A tyrosine on a helix of FlaF, the flagellar biosynthesis regulator of Thiobacillus sp., offers a binder both an aromatic face and a hydroxyl group. It belongs to a largely helical site of mixed nonpolar and polar residues, targeted here by a nanobody.

Target sequence: MSAQNSTGQARHRVHPYEGMISEVAQLDNIAIRLLKVQQQWNDPNRVSQLADVLAASREVWHGIQTALAENALAVPLEVQHNLLILSVYADGKISACEAEPSTEGVGSLAALTRTLAGSLKEWRVAA

Starting nanobody: QVKLEESGGGSVQAGGSLRLSCAASGHTSGELVMGWFRQVPGKEREGVARIIVSDGFKWYADSVRDRFTISQDNAKNTVYLQMNSLKLEDTAIYYCTLLDINFGTALFFGEVWGQGTQVTVSS

Structure prediction before any mutation:
């Protein structure tokens, strides 16, 4: 009776991309914007640009959390769990960047953002 | 390529404590999520506790919060789950897992699983 098919046997994966097309596109845009803020750290508009992209980041991650809570994403249990973990982790990085902006913190958030977007796109192709 | 060696587990009376450990070997690219899922035979796996090794960020399922503590060795290849105030409901097979969250196609599908360690809590 015990079927453990949520791990290495996800051959006919349900595509989360359909429920997250907007979020994936927004994550790509956010990653680009974060990298530009990092590369242009001394730009006179950095404070407002960073605030804007951090707010956008929080909104996208909140949307992902909502989709997980509504069971709207048809993904294996371990993927749902990992998205939840990454959403909480991302929220913490956003808060740290708001409290103590740094190129290191912004870069860390950008890397996490890009990794998630890429992984969701690659899942769509692989499934 | 990555291998997980699990230890700990066993039988204990309710209210008791156990400590699980999980040592990773093999190449990793730096941003690792390690921790435990558990499974009662015939039921779905559930996450128990996870740690992001690079900065110590920790997550706990609500059912184990304040009773279980995940931690890591300074050598950075071993994580521990201290399980206190164990309940009958904690009886399960506990699987150590590792996910490399660096860039790549395997982020959500490349999770490595240990062989599992039985934990049995009796009244």
């Amino acid at each position: 009776m015990s079927a453990q098919n949520s791990t290495g046997q996800a051959r006919h994966r349900v595509h989360p991309y359909e429920g997250m097309i907007s979020e994936v596109a927004q994550l790509d845009n956010i990653a680009i914007r974060l990298l530009k803020v990092q590369q242009q750290w001394n730009d006179p508009n950095r404070v407002s640009q960073l605030a804007d992209v951090l707010a956008a980041s929080r909104e996208v991650w909140h949307g992902i959390q909502t989709a997980l809570a509504e069971n709207a994403l048809a993904v294996p249990l371990e993927v749902q769990h990992n998205l939840l973990i990454l959403s909480v982790y991302a929220d913490g990085k956003i808060s740290a960047c708001e409290a103590e902006p740094s190129t290191e913190g912004v870069g860390s958030l950008a890397a996490l953002t890009r990794t998630l977007a890429g992984s969701l796109k690659e899942w769509r192709v692989a499934a | 390529q990555v291998k997980l060696e699990e230890s700990g587990g066993g039988s204990v009376q309710a209210g008791g404590s156990l400590r699980l450990s999980c040592a990773a070997s093999g190449h990793t690219s730096g941003e690792l999520v390690m921790g435990w899922f558990r499974q009662v035979p015939g039921k779905e796996r559930e996450g128990v506790a996870r740690i992001i090794v690079s900065d110590g960020f920790k997550w706990y399922a609500d059912s184990v919060r304040d009773r279980f503590t995940i931690s890591q060795d300074n050598a950075k290849n071993t994580v521990y789950l201290q399980m206190n105030s164990l309940k009958l409901e904690d009886t399960a097979i506990y699987y150590c897992t590792l996910l490399d969250i660096n860039f790549g196609t395997a982020l959500f599908f490349g999770e490595v699983w240990g062989q599992g360690t039985q934990v049995t809590v009796s009244s």

Every structure here, and every gain, loss or tie in binding, is computed rather than measured. Residues are numbered sequentially along each chain, not by an antibody scheme. Each mutant is made from the current lead, initially the starting nanobody, and compared with it.

The binder's Leu107, in the CDR3 loop, rests against target Ser119. Is the interaction likely to be reinforced by Leu107Pro?

Prediction: No, it is likely to be severely undermined. No reliable bound arrangement emerges. Proline removes a backbone NH and restricts the chain, so it may distort the loop.

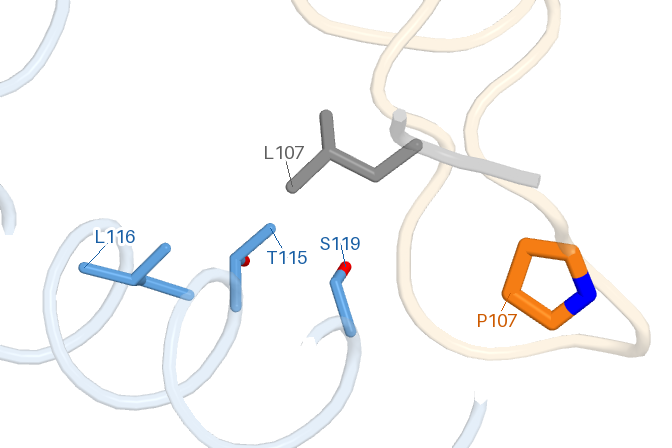
Leu107Pro is overlaid on the earlier pose near target Thr115, Leu116 and Ser119, with the old side chain gray, the new one orange and target residues blue. Throughout, dashed lines are the polar contacts of just the one model drawn; the discussion ignores those that don't recur across predictions.

Asp55 in the binder's CDR2 touches and hydrogen-bonds to target Tyr89, while Ile101 in CDR3 only grazes target Leu86 and Thr115. Do Asp55Ile and Ile101Thr together compromise binding?

Prediction: Yes, they greatly compromise modelled binding. The mutant cannot be placed with confidence. Isoleucine's side chain cannot keep the hydrogen bond, a plausible cause, although either mutation could be responsible.

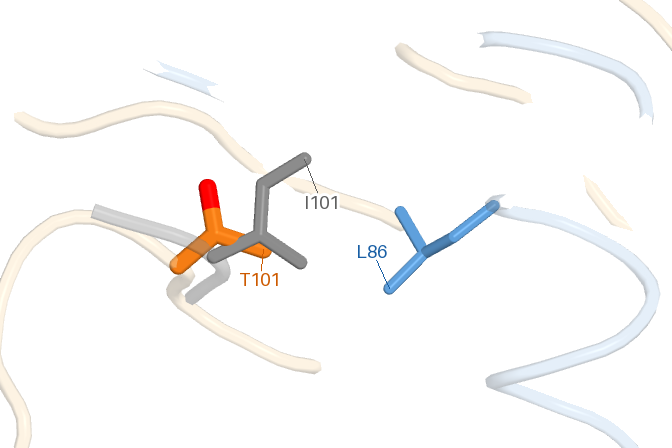
Ile101Thr is overlaid on the earlier pose beside target Leu86.

In CDR3, Leu99 lies against target Asn82 and Phe109 against target Trp123. Does Leu99Ile with Phe109Tyr make a better, worse or equivalent binder?

Prediction: A far worse binder is expected. Ile99 still meets Asn82, but Tyr109 loses Trp123 and only brushes target Glu122. The added hydroxyl may disturb aromatic packing, though altered branching at position 99 could also matter.

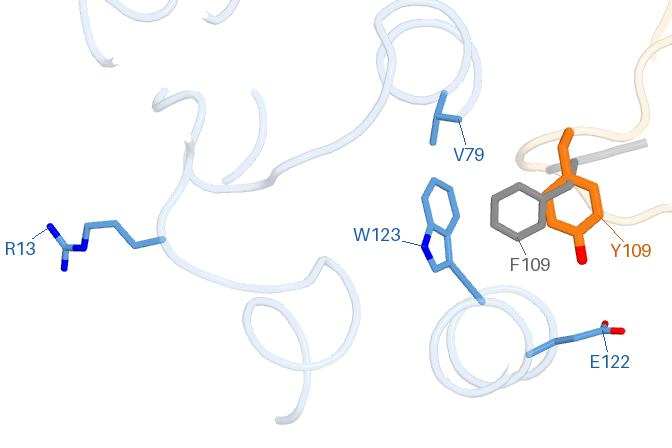
Phe109Tyr is shown with target Arg13, Val79, Glu122 and Trp123.

Val33 in CDR1 has no lasting target contact, and Phe57 in CDR2 sits on target Val88 and Tyr89. How does affinity change with Val33Ile and Phe57Trp?

Prediction: Predicted affinity rises, and this mutant becomes the current lead. Ile33 reaches target Leu86, Trp57 adds target Ile85 to the previous contacts, and framework Glu44 now meets target Leu77. Both larger side chains plausibly cover more of the nonpolar helix face, but this mutant cannot apportion the credit.

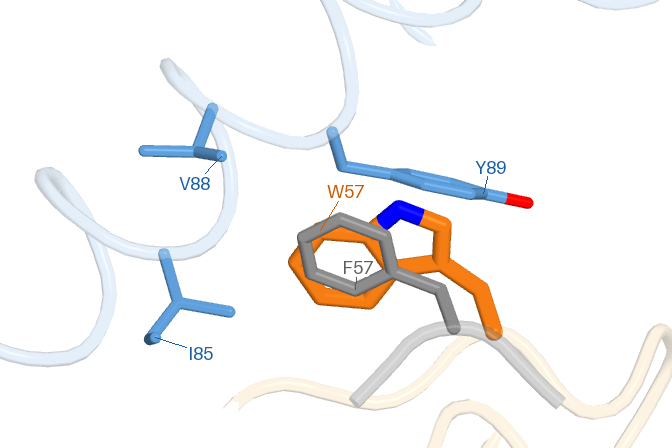
Phe57Trp is shown against target Ile85, Val88 and Tyr89.

In CDR3, Leu107 touches target Ser119, while Phe108 nestles among target Val75, Val79, Leu83, Ser119, Leu120 and Trp123. What consequence do Leu107Arg and Phe108Met have for binding?

Prediction: Essentially none; computed binding is about the same, and neither mutation is kept. Arg107 makes no persistent contact, and Met108 retains only Leu83 and Ser119. The reduced contacts do not explain the tie.

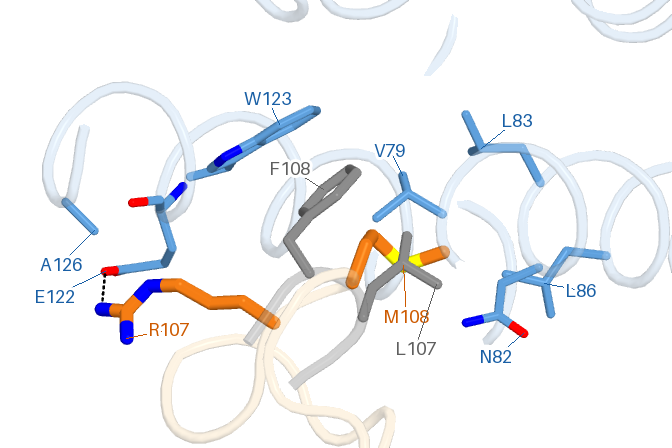
Leu107Arg and Phe108Met appear with target residues including Val79, Leu83, Leu86 and Trp123.

The binder's Trp57 spans target Ile85, Val88 and Tyr89. Is the interaction likely to be reinforced by the reversion Trp57Phe?

Prediction: No, it is likely to be undermined. Phe57 keeps Val88 and Tyr89 but loses Ile85, and binder Arg50 parts from target His81. Because Ile33 remains, this isolates a benefit of tryptophan, probably from its broader ring system.

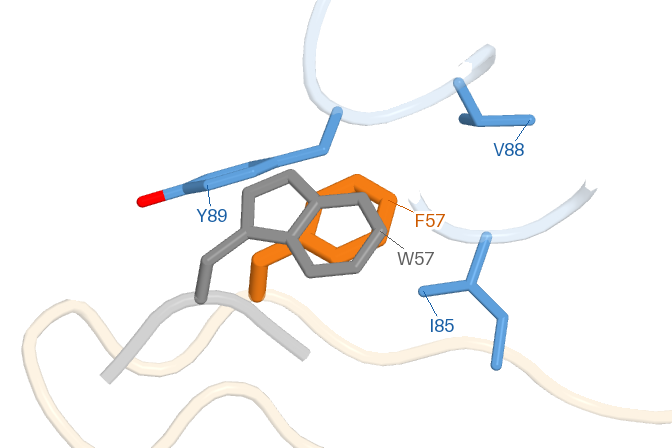
Trp57Phe is shown beside target Ile85, Val88 and Tyr89.

The binder's nonpolar Leu99 lies against the target's polar Asn82. Does Leu99Thr compromise binding relative to the current lead?

Prediction: Yes, modelled binding suffers heavily, and no dependable pose is found. Threonine is shorter and branches closer to the backbone, so leucine's shape may be needed to fill this space or support CDR3.

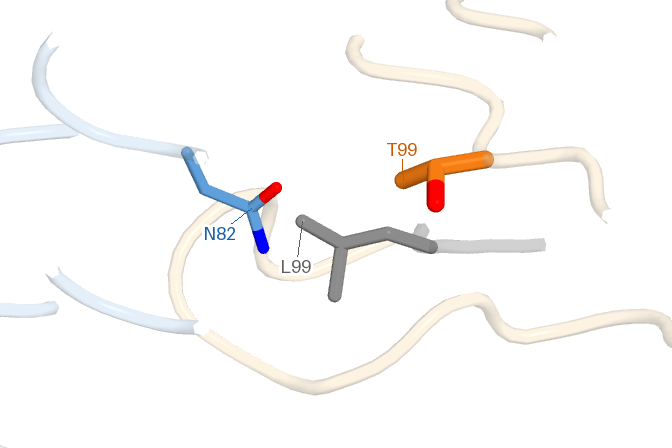
Leu99Thr is shown with target Asn82.

Thr105 in CDR3 touches target Glu122. Does Thr105Arg make a better, worse or equivalent binder?

Prediction: A better binder is expected, and Arg105 joins Ile33 and Trp57 in the current lead. Arginine lies against the same Glu122. Its positive charge plausibly complements the glutamate, although the model shows packing rather than a defined salt bridge.

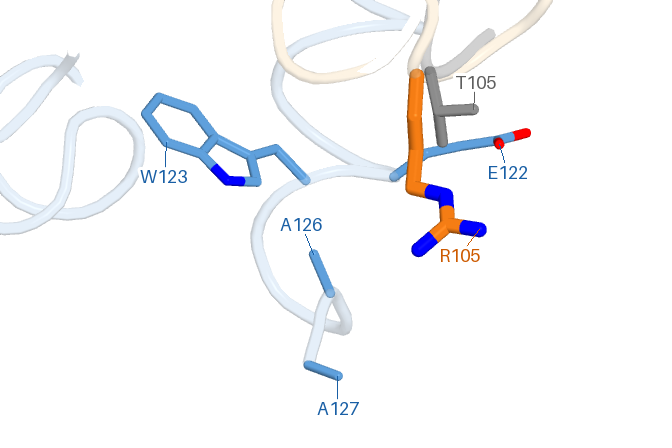
Thr105Arg appears with target Glu122, Trp123, Ala126 and Ala127.

Binder Trp57 covers target Ile85, Val88 and Tyr89, and binder Leu99 meets target Asn82. How does affinity respond to Trp57Phe with Leu99Phe?

Prediction: Predicted affinity falls steeply. Phe57 loses Tyr89, while Phe99 stays on Asn82. Binder Phe37 replaces Glu44 against target Leu77, and binder Ile52 and Ile101 pick up target Ile85 and Leu86, respectively. The fall exceeds that seen earlier for Trp57Phe alone, suggesting that a ring at position 99 shifts the interface unfavorably.

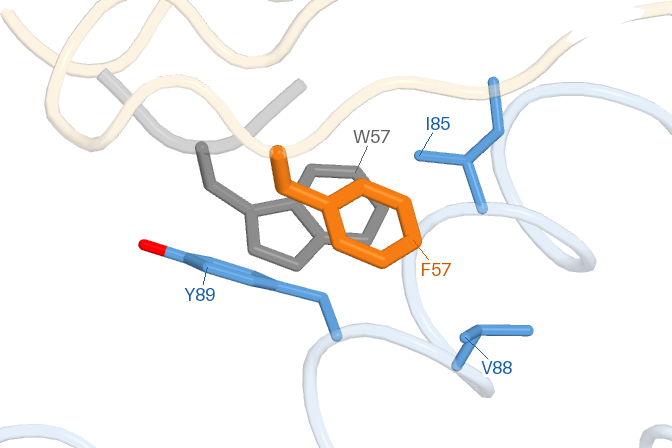
Trp57Phe in this double mutant is shown with target Ile85, Val88 and Tyr89.

Arg50 in CDR2 leans on target His81 and hydrogen-bonds to target Asn82, while binder Trp57 covers Ile85, Val88 and Tyr89 farther along that helix. What do Arg50His and Trp57Phe do to binding?

Prediction: Computed binding becomes weaker. His50 hydrogen-bonds to His81 and touches Ile85, but the Asn82 bond is gone, and Phe57 loses Ile85. Since Trp57Phe is unfavorable alone, histidine's own effect is uncertain.

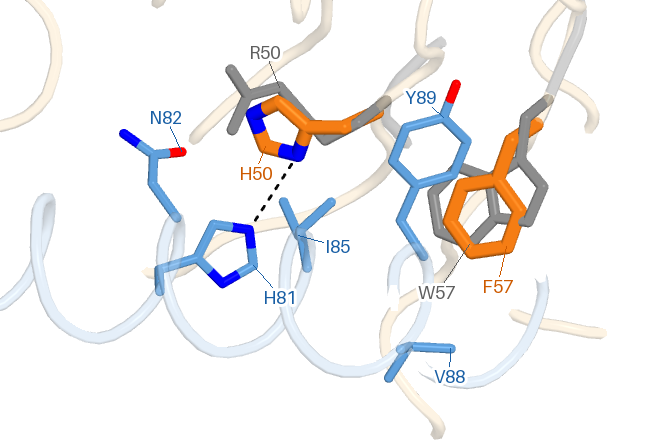
Arg50His and Trp57Phe appear with target His81, Asn82, Ile85, Val88 and Tyr89.

Binder Asp55 hydrogen-bonds to target Tyr89, and binder Phe109 now rests on target Trp123 and Ala126. Is the interaction likely to be reinforced by Asp55Tyr with Phe109Leu?

Prediction: No, it is likely to be greatly undermined. Tyr55 bonds to the backbone of Tyr89 and reaches target Gly92, while Leu109 scarcely meets Trp123. Binder Glu31 gains a hydrogen bond to Tyr89, but binder Trp57 loses that tyrosine, among other shifts. Both this rearrangement and the loss of the ring at position 109 may contribute.

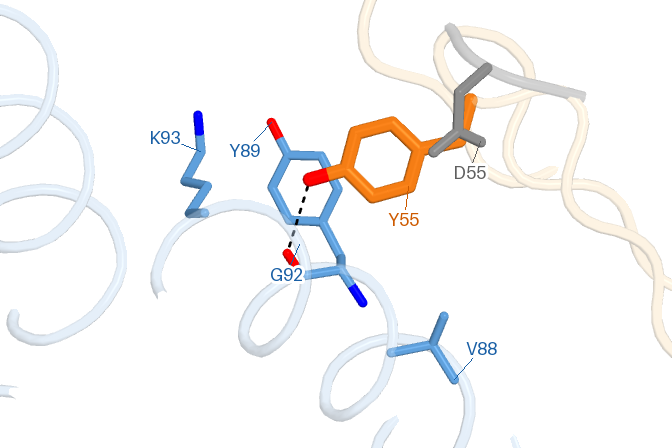
Asp55Tyr is shown near target Val88, Tyr89, Gly92 and Lys93, with the old binder overlaid on the new pose.

The binder's Arg105 lies alongside target Glu122. Does Arg105Ile compromise binding?

Prediction: Yes, it compromises predicted binding. Ile105 still touches Glu122, as threonine does in earlier designs. Both uncharged residues trail arginine, which suggests that charge or reach matters beyond simple contact.

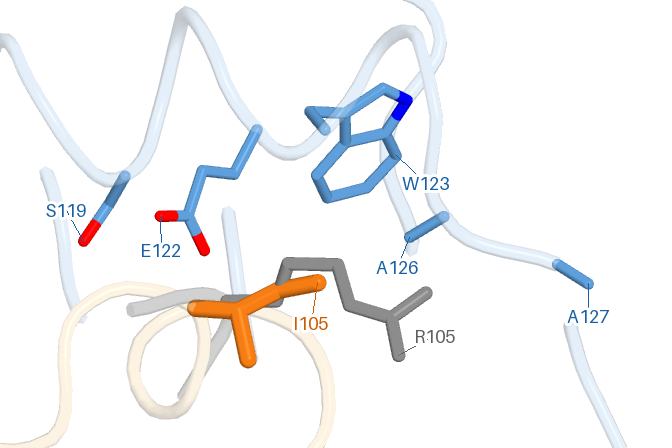
Arg105Ile appears with target Ser119, Glu122, Trp123, Ala126 and Ala127.

With binder Trp57 on target Ile85, Val88 and Tyr89, and binder Arg105 on target Glu122, does Trp57Phe plus Arg105Ser give a better, worse or equivalent binder?

Prediction: A worse binder is expected. Phe57 gives up Ile85, and the short Ser105 only skims target Ser119 and Glu122. Both losses may count, but serine's share is not isolated.

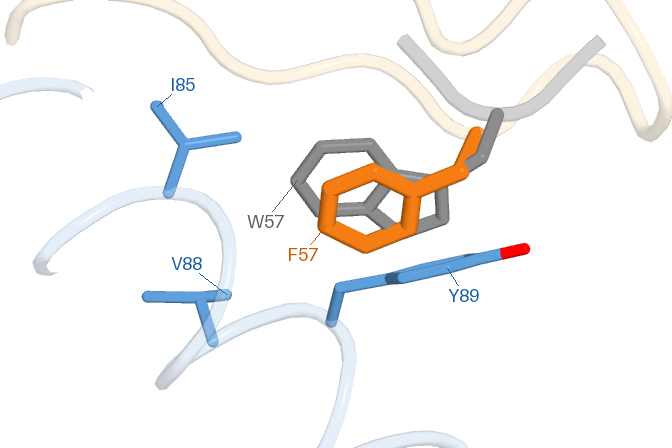
Trp57Phe is drawn next to target Ile85, Val88 and Tyr89.

Ile33 in CDR1 sits against target Leu86. What change in affinity follows Ile33Trp?

Prediction: Predicted affinity falls. Trp33 keeps Leu86 and adds target Ile85, and binder Glu31 gains a hydrogen bond to target Tyr89. These gains do not account for the result; the bulky ring may crowd its neighbors.

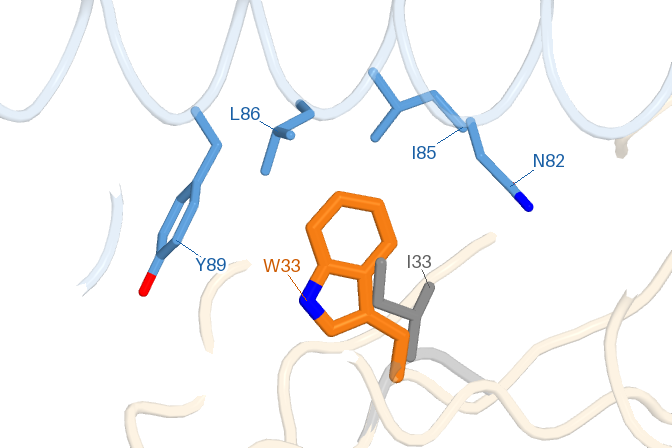
Ile33Trp is shown with target Asn82, Ile85, Leu86 and Tyr89.

The binder's Asp55 both touches and hydrogen-bonds to target Tyr89. What consequence does Asp55Met have for binding?

Prediction: Modelled binding becomes weaker. Met55 touches Tyr89 and target Gly92 without a hydrogen bond. Binder Glu31 bonds to Tyr89 instead, while binder Glu44, Trp57 and Leu99 lose target Leu77, Tyr89 and Asn82, respectively. Every mutant replacing Asp55 fares worse, so its short, polar side chain may help seat the nanobody.

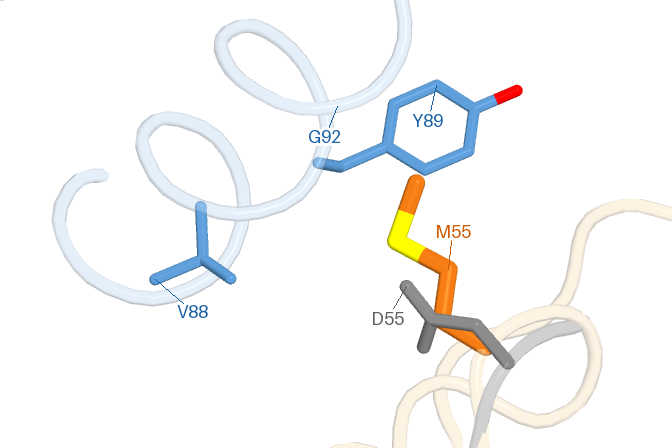
Asp55Met is shown near target Val88, Tyr89 and Gly92, with the old binder overlaid on the new pose.

Which design comes out best overall?

The nanobody carrying Val33Ile, Phe57Trp and Thr105Arg is predicted to bind far better than the starting one, with moderate confidence in its modelled interface.

Final sequence: QVKLEESGGGSVQAGGSLRLSCAASGHTSGELIMGWFRQVPGKEREGVARIIVSDGWKWYADSVRDRFTISQDNAKNTVYLQMNSLKLEDTAIYYCTLLDINFGRALFFGEVWGQGTQVTVSS

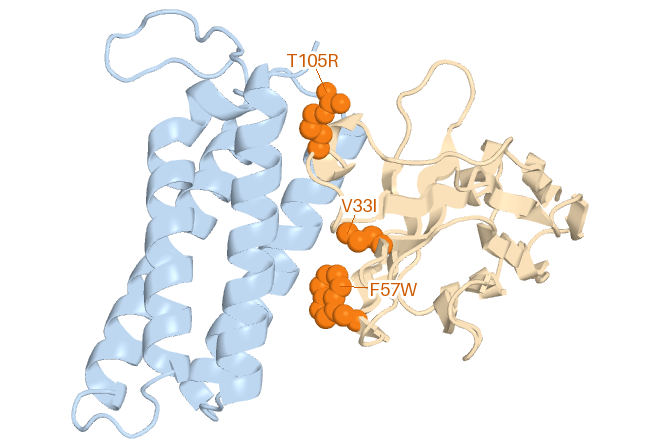
The whole final complex shows the target in pale blue and the binder in pale orange, with side chains that differ from the start as orange spheres.

What does this target want from a binder?

Along the target helix bearing Ile85, Leu86, Val88 and Tyr89, the predictions favor a broad tryptophan at binder position 57, isoleucine over tryptophan at 33, and aspartate at 55 to hydrogen-bond with the tyrosine. Around target Asn82 they favor leucine at 99, accompanied in the model by hydrogen bonds from binder Arg50 and the untested Glu111. Near target Glu122 and Trp123 they favor a long, positive arginine at 105 and probably phenylalanine at 109, although that position is only changed alongside others.

Binder positions 107 and 108 tolerate arginine and methionine together, but the predictions argue against proline at 107, against reshaping Leu99 and against bulky or nonpolar replacements for Asp55. They favor side chains that fit, since extra contacts alone do not ensure stronger predicted binding.